The target was the protein component of ribonuclease P from Alistipes, part of the enzyme that trims the 5′ ends of precursor transfer RNAs. Its binding site ran from a helix across the face of a β-sheet to the neighbouring loops, and mixed hydrophobic side chains with many basic ones.

Target sequence: MSQIEPATLPKSERLHSLAAVRRLFTDGDSGFVYPFRYNVFIESSTSPSVEVLFSVPKRNHKRANKRNLLRRRTKEAYRLNKSTLSAAAQAKGVSVDISFVYSTKEVLPYKTIANAVSKILAEIALRA

The starting design was a 93-residue helical minibinder: MSEEKLEELRDKGEEIYDLYYIDAKFEEVKEKAIELVKSLNLTEEEIFELIEDYVKREYGKDFSDLDDEELEDVIAFGGAIPGMLLDYLKKNQ

This is the structural model for those sequences.
Amino acid sequence: MSQIEPATLPKSERLHSLAAVRRLFTDGDSGFVYPFRYNVFIESSTSPSVEVLFSVPKRNHKRANKRNLLRRRTKEAYRLNKSTLSAAAQAKGVSVDISFVYSTKEVLPYKTIANAVSKILAEIALRA
Amino acid sequence: MSEEKLEELRDKGEEIYDLYYIDAKFEEVKEKAIELVKSLNLTEEEIFELIEDYVKREYGKDFSDLDDEELEDVIAFGGAIPGMLLDYLKKNQ
């Protein structure tokens, strides 16, 4: 296989277990920056990292192409803004799990999504 | 929890979620979620049973068997109404 793949976000590995999801929703913090509801869980780690999950509810957006569009916009915004949080996680020796849940029926433009993602990441970096 | 309580939780959760769609009335939806927790005396475990119920009803799988897209959908479900219920429990223990 000889495909050249553009730079992509690492796939979440910690958020694939029910236990990790329970910790995220019960032991972590939540917040809301329109249009995202988010949850964050931070813990000390010998292998600091940041893992994210991006969710667009099927109930709000029944067409897969719209969900994929919104997911791509959110992932791109995260990718372009993640460095400060990643550096903070390394410096403080913590792992950070984040979920972003797109919580509106509107198909928002990239700029609006990116501004929200940037604000959320800044808020999380202050908590770390 | 009993099947009767789970069915009531599902039905009332759906009614609240329908309001969630309307004009981004997030605070009103939050207030109704709090009322649901109180009226049914919900526990954290029961709220997670609602999430597991969604996984079984939608995908017929255990949580650990979900693929990436299915996991994203389940997290979207859990972060909406169930997440608001959990937030209330956490803040008002």

All structures were computed, as was every judgement that a substitution strengthened, weakened or preserved binding; nothing was measured. Each candidate was built from the best design so far and compared with it.

Glu45Val/Glu72Trp lowered predicted affinity. In the binder, Glu45 of helix 3 had formed a salt bridge with target Arg22, and Glu72 of helix 4 another with target Arg71. The candidate could not be placed reliably on the target, perhaps because these acidic partners were gone or because the tryptophan was too bulky.

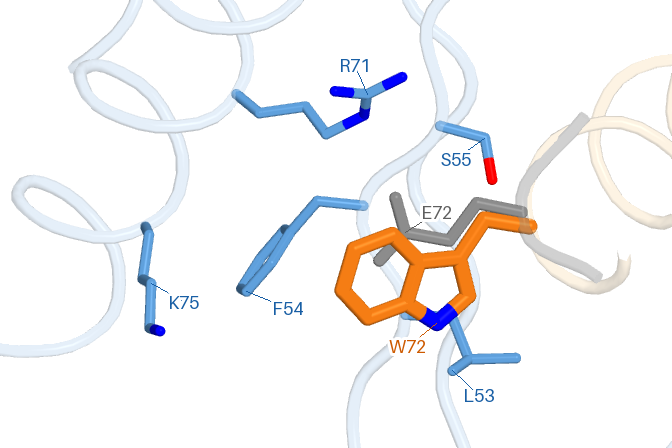
Glu72Trp near target Leu53, Ser55 and Arg71, with the old side chain in gray, the new one in orange and target residues in blue. Only one of the repeated predictions is pictured each time, with dashes for its possible hydrogen bonds; the text goes by what most predictions agree on, which may be fewer bonds.

Ile75Val/Lys90Pro, both in helix 4, left predicted affinity about the same. The smaller valine still reached target Val21 and Leu53. Proline gave up the lysine's salt bridge to target Asp29 and its hydrogen bond to the target backbone at Gly28, which suggested that these were dispensable. The pair was not kept.

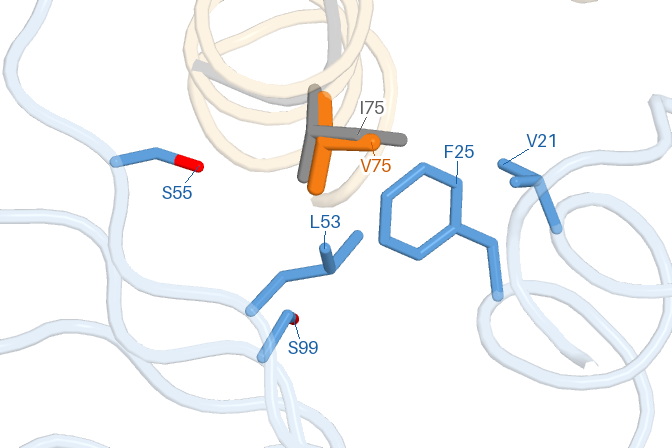
Ile75Val among target Val21, Phe25 and Leu53.

With Tyr20Phe/Tyr21Phe in helix 1, predicted affinity held steady, and the starting design was retained. Removing the hydroxyls cost hydrogen bonds to target Ser103, Asn60 and the Arg59 backbone. The rings found contacts that may have compensated, Phe20 with target Arg37 and Phe21 with target Asn60 and Ser103.

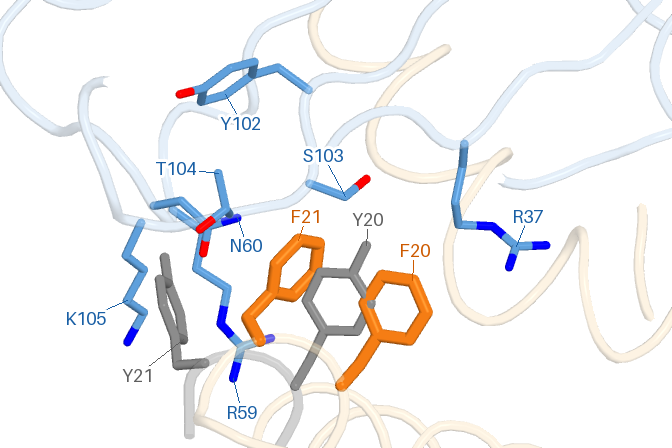
Tyr20Phe/Tyr21Phe beside target Arg37, Arg59, Asn60 and Ser103.

Glu45Gln made no appreciable difference to predicted affinity and was set aside. The salt bridge from helix 3 to target Arg22 became a hydrogen bond, so a neutral polar group seemed sufficient here.

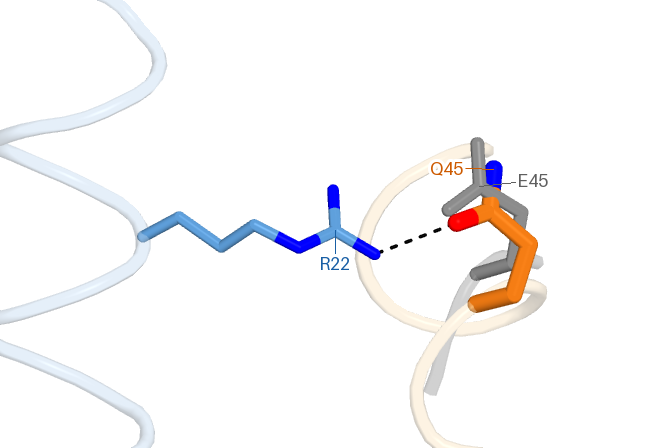
Glu45Gln next to target Arg22.

Ala24Glu/Met84Tyr was expected to be a stronger binder and became the best design so far. In the loop after helix 1, alanine had made no lasting contact, whereas glutamate lay against target Thr104 and hydrogen-bonded to it. In helix 4, methionine had only grazed target Arg37, while tyrosine rested against it, as aromatic rings often do with arginine. Either substitution or both could have supplied the gain.

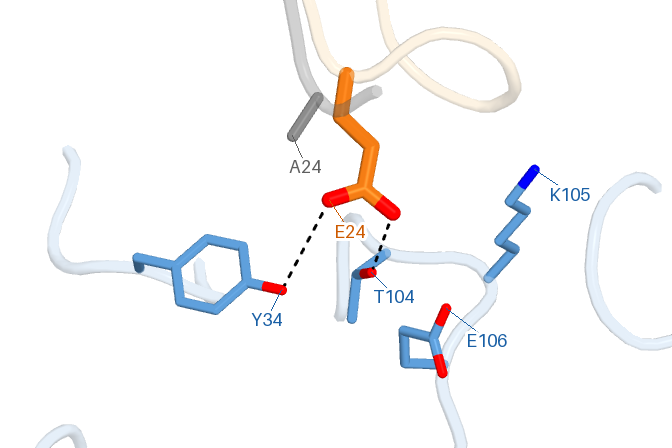
Ala24Glu near target Thr104 and Lys105.

Predicted affinity fell sharply with Phe48Tyr. The phenylalanine, in helix 3, had lain against target Arg22, and with tyrosine no dependable complex was obtained. The added hydroxyl may have lacked room or a polar partner.

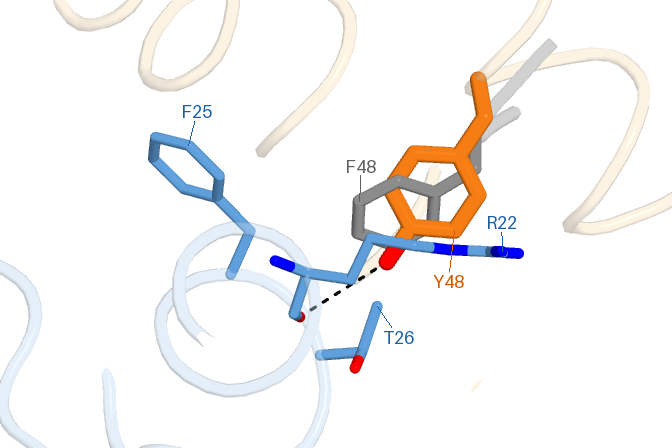
Phe48Tyr beside target Arg22, Phe25 and Thr26.

Asp73Tyr was expected to be a much weaker binder. The aspartate in helix 4 had touched target Lys58, and its replacement left the binding mode uncertain. A small acid plausibly suited this basic loop better than a large neutral ring.

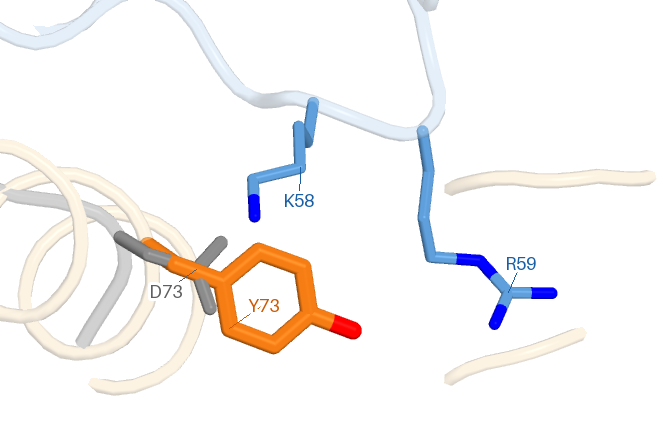
Asp73Tyr near target Lys58 and Arg59.

Gly79Ala raised predicted affinity and was carried forward. This helix 4 position kept its backbone hydrogen bond to target Arg37, while elsewhere binder Asp18 gained a salt bridge to target Arg59. Alanine favours helix formation more than glycine does, so it may have steadied the segment lying across the sheet.

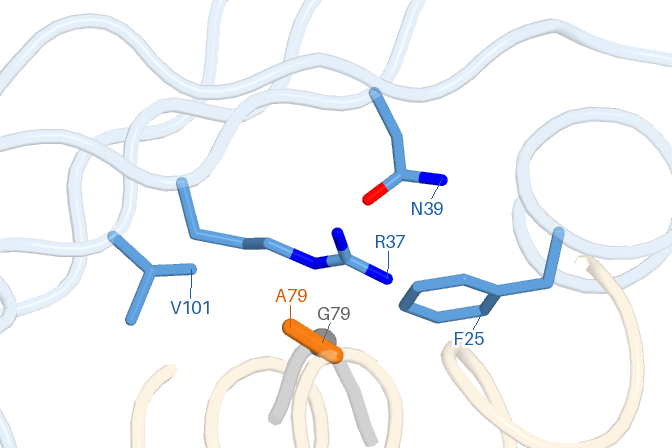
Gly79Ala facing target Phe25, Arg37, Asn39 and Val101.

Leu86Phe, further along helix 4, was expected to be a much stronger binder and was adopted. Both side chains contacted target Phe25 and Thr26, but the broader aromatic ring probably covered that patch more fully. Binder Ala79 also came into contact with target Val101.

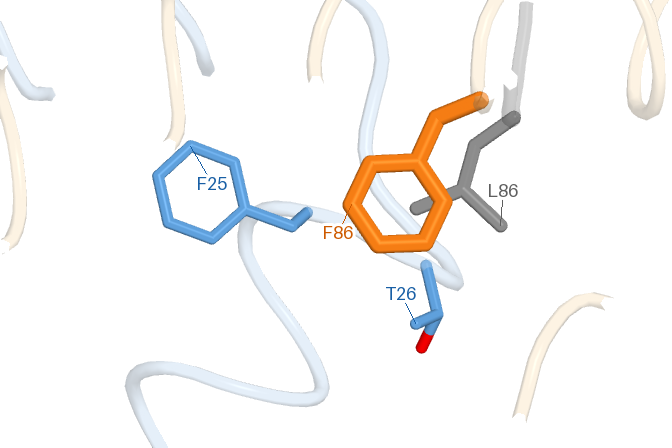
Leu86Phe against target Phe25 and Thr26.

Predicted affinity was essentially unchanged by Glu70Gln/Ile81Val, which was not retained. Neither helix 4 position engaged the target consistently before or after, in keeping with the neutral result.

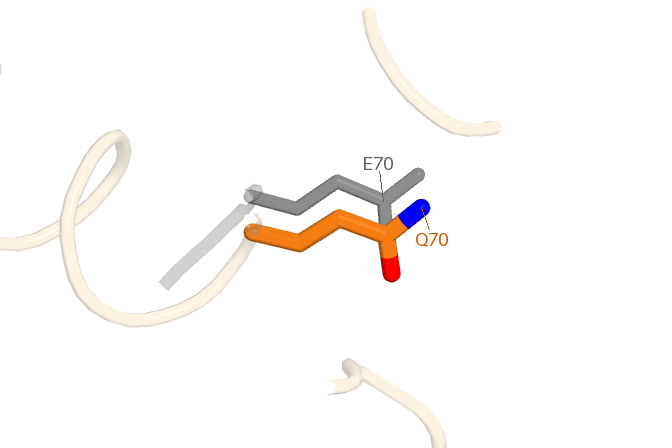
Glu70Gln, with no target residue close enough to be drawn.

Tyr17Met/Ile81Val raised predicted affinity and became the best design so far. Methionine in helix 1 lay against target Arg59, as tyrosine had, and Val81 stayed clear of the target. The salt bridge from binder Asp18 to target Arg59, lost with Leu86Phe, returned, but it had also done so in the preceding neutral candidate. A flexible methionine may have fitted the arginine better, although neither substitution was tested alone.

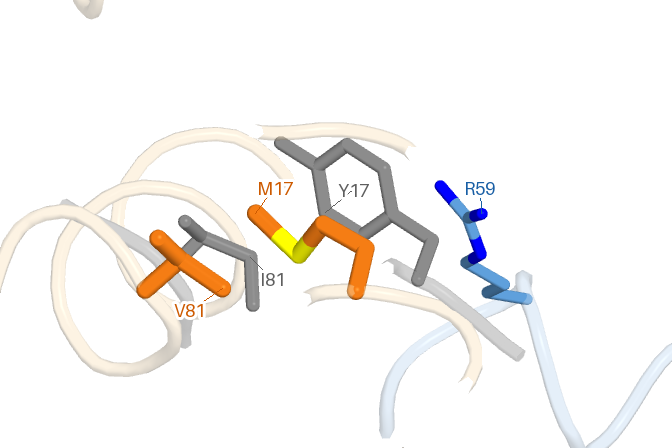
Tyr17Met/Ile81Val, shown with target Arg59.

A large fall in predicted affinity followed Tyr21Met/Glu72Asp. In helix 1, methionine kept contact with target Arg59 and Asn60 but lost the ring's contact with target Pro57. In helix 4, aspartate preserved the salt bridge to target Arg71 but no longer reached target Leu53 and Phe54. Charge alone may therefore have been insufficient at position 72, though the effects of the paired substitutions could not be separated.

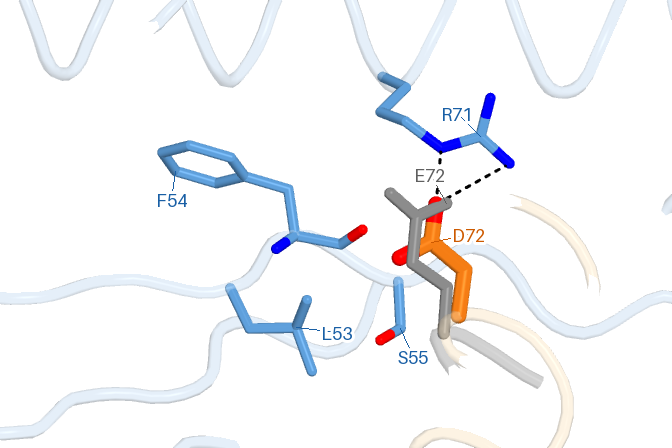
Glu72Asp beside target Leu53, Phe54, Ser55 and Arg71.

Phe48Tyr, tried on the current design, was again expected to be a much weaker binder. This time a complex was modelled, in which tyrosine touched target Arg22 but had lost the phenylalanine's contact with target Leu18. Binder Glu24 also parted from target Thr104. The hydroxyl seemed to suit this largely nonpolar surface poorly and may have shifted the whole binder.

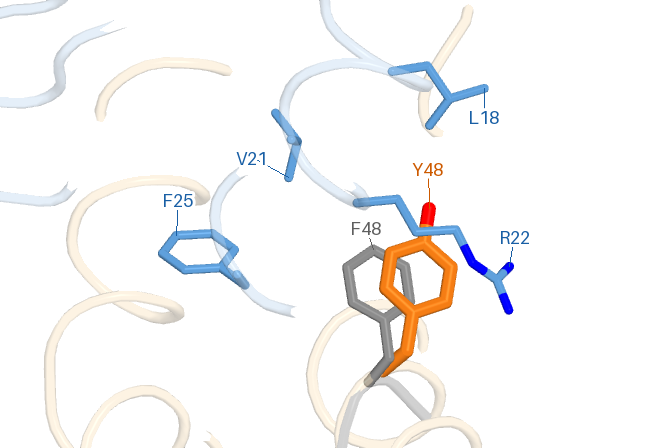
Phe48Tyr among target Leu18, Val21, Arg22 and Phe25.

Glu24Gly/Tyr84Met lowered predicted affinity. Glycine in the binder loop lost the glutamate's hydrogen bonds to target Thr104 and the Lys105 backbone, and methionine in helix 4 did not maintain the contact with target Arg37. This supported the earlier gain at these positions without showing which mattered more.

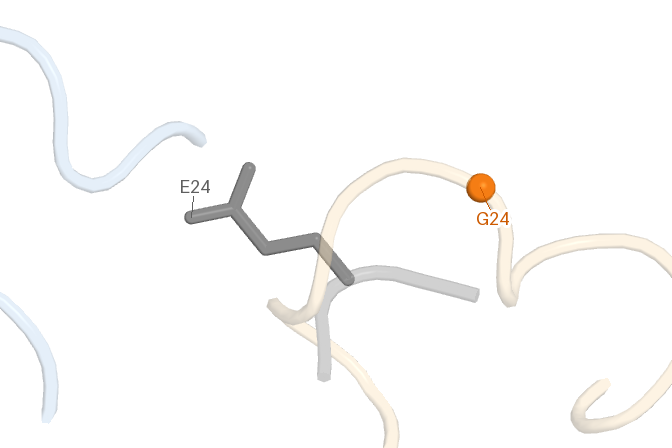
Glu24Gly, with the old binder laid onto the new pose and no target residue close enough to be drawn.

For Glu14Gln/Ala80Phe, predicted affinity fell steeply. Glutamine in helix 1 gave up the salt bridge to target Arg59. In helix 4, where alanine had only brushed target Arg37, phenylalanine pressed against that residue and target Val101 and Ser103. Binder Tyr21 and Glu72 lost contacts, so the ring may have wedged the surfaces apart, although the missing charge could also have been responsible.

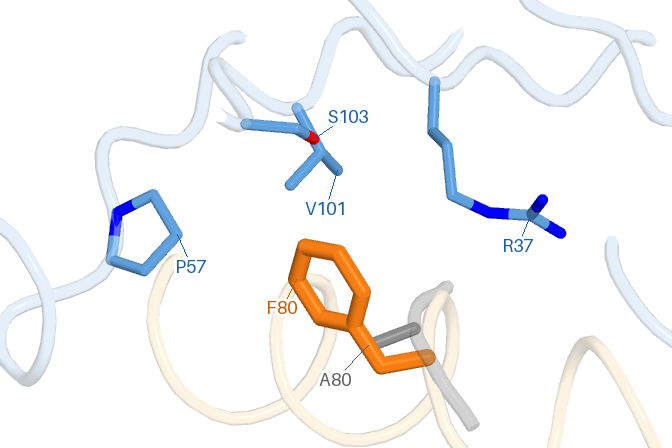
Ala80Phe facing target Arg37, Pro57, Val101 and Ser103.

Phe86Val was expected to be a far weaker binder. The short, branched side chain in helix 4 scarcely reached target Phe25 and Thr26, against which the ring had rested. Together with the earlier gain over leucine, this suggested that the patch rewarded a large hydrophobic surface.

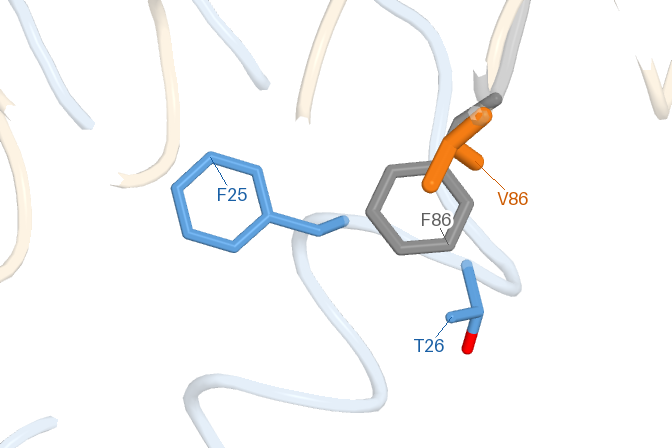
Phe86Val opposite target Phe25 and Thr26.

Ile75Trp also brought a large fall in predicted affinity. Isoleucine in helix 4 had sat among target Val21, Phe25 and Leu53; tryptophan additionally reached target Leu15 and Leu24 and hydrogen-bonded to target Ser99. However, binder Tyr20 lost its hold on target Ser103, and binder Tyr21 its contact with target Arg59. Since valine had been tolerated, the likely problem was a side chain too large for the pocket.

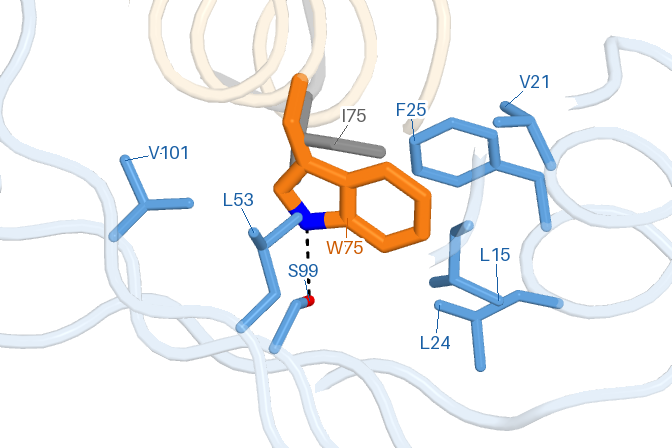
Ile75Trp among target Leu15, Val21, Leu24, Phe25, Leu53 and Ser99.

Predicted affinity dropped heavily with Phe48Glu. The ring in helix 3 had contacted target Leu18 and Arg22, and glutamate yielded no reliable complex. Although an acid could in principle pair with the arginine, the position appeared to need nonpolar contact.

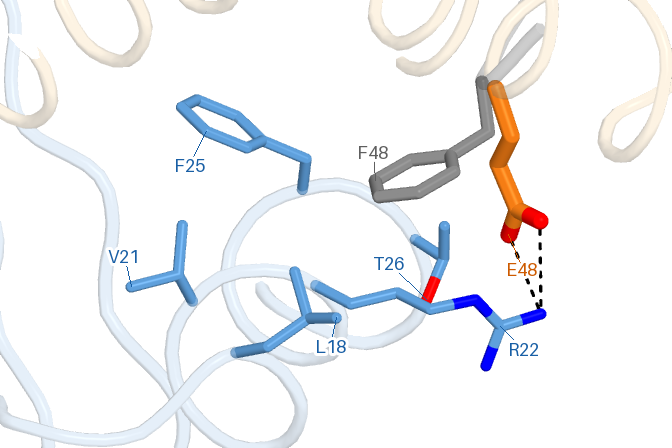
Phe48Glu near target Leu18, Val21, Arg22 and Phe25.

Ile51Val/Glu52Arg, both in helix 3, was expected to be a much weaker binder. Valine lost the isoleucine's contact with target Phe25. Glutamate had only lightly touched target Leu18 and Arg22, but its replacement put a positive charge close to that arginine. Lost packing and repulsion may each have contributed.

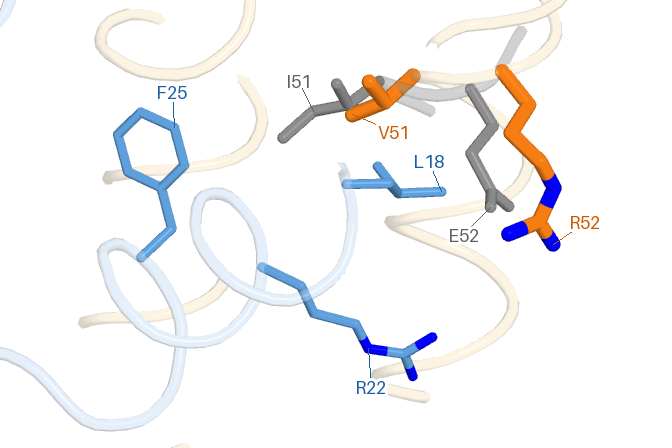
Ile51Val/Glu52Arg beside target Leu18, Arg22 and Phe25.

The best design overall carried Tyr17Met/Ala24Glu/Gly79Ala/Ile81Val/Met84Tyr/Leu86Phe. It was expected to be a much stronger binder than the starting design, and its interface was modelled with confidence.

Final sequence: MSEEKLEELRDKGEEIMDLYYIDEKFEEVKEKAIELVKSLNLTEEEIFELIEDYVKREYGKDFSDLDDEELEDVIAFGAAVPGYLFDYLKKNQ

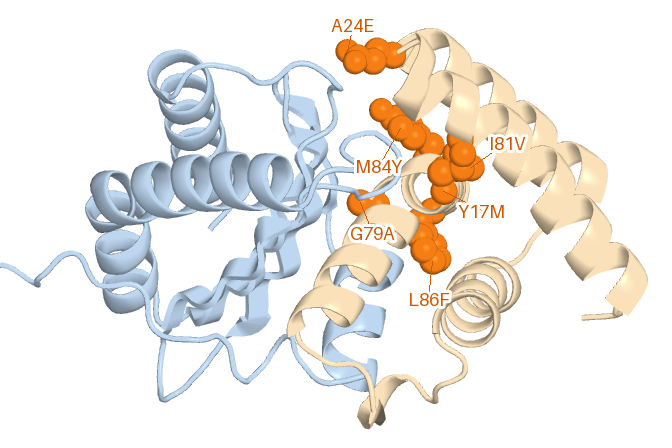
The whole final complex, with the target in pale blue, the binder in pale orange and the side chains that differ from the start as orange spheres.

Taken together, the predictions favoured closely fitted hydrophobic side chains over the target surface formed by Leu18, Val21, the stem of Arg22, Phe25, Thr26 and Leu53. The clearest preferences in the binder were phenylalanine at 48 and 86, a modest aliphatic residue at 75 and alanine rather than glycine at 79. Around this core, they favoured acids facing the target's basic residues: binder Glu14 by target Arg59, Glu72 by target Arg71 and Asp73 by the target's Lys58 loop. Binder Glu24 with Tyr84, Met17 with Val81, an aromatic ring at 21 and isoleucine at 51 were also favoured, although these, like Glu14 and Glu72, were tested only in combinations.

The binder's charges at 45 and 90 and its hydroxyls at 20 and 21 appeared negotiable. The predictions argued against a hydroxyl or charge at binder position 48, a small residue at 86, bulky rings at 73 and 75 and possibly 80, and probably a positive charge beside target Arg22. Extra contacts did not guarantee higher predicted affinity, particularly when they came at the expense of the fit elsewhere.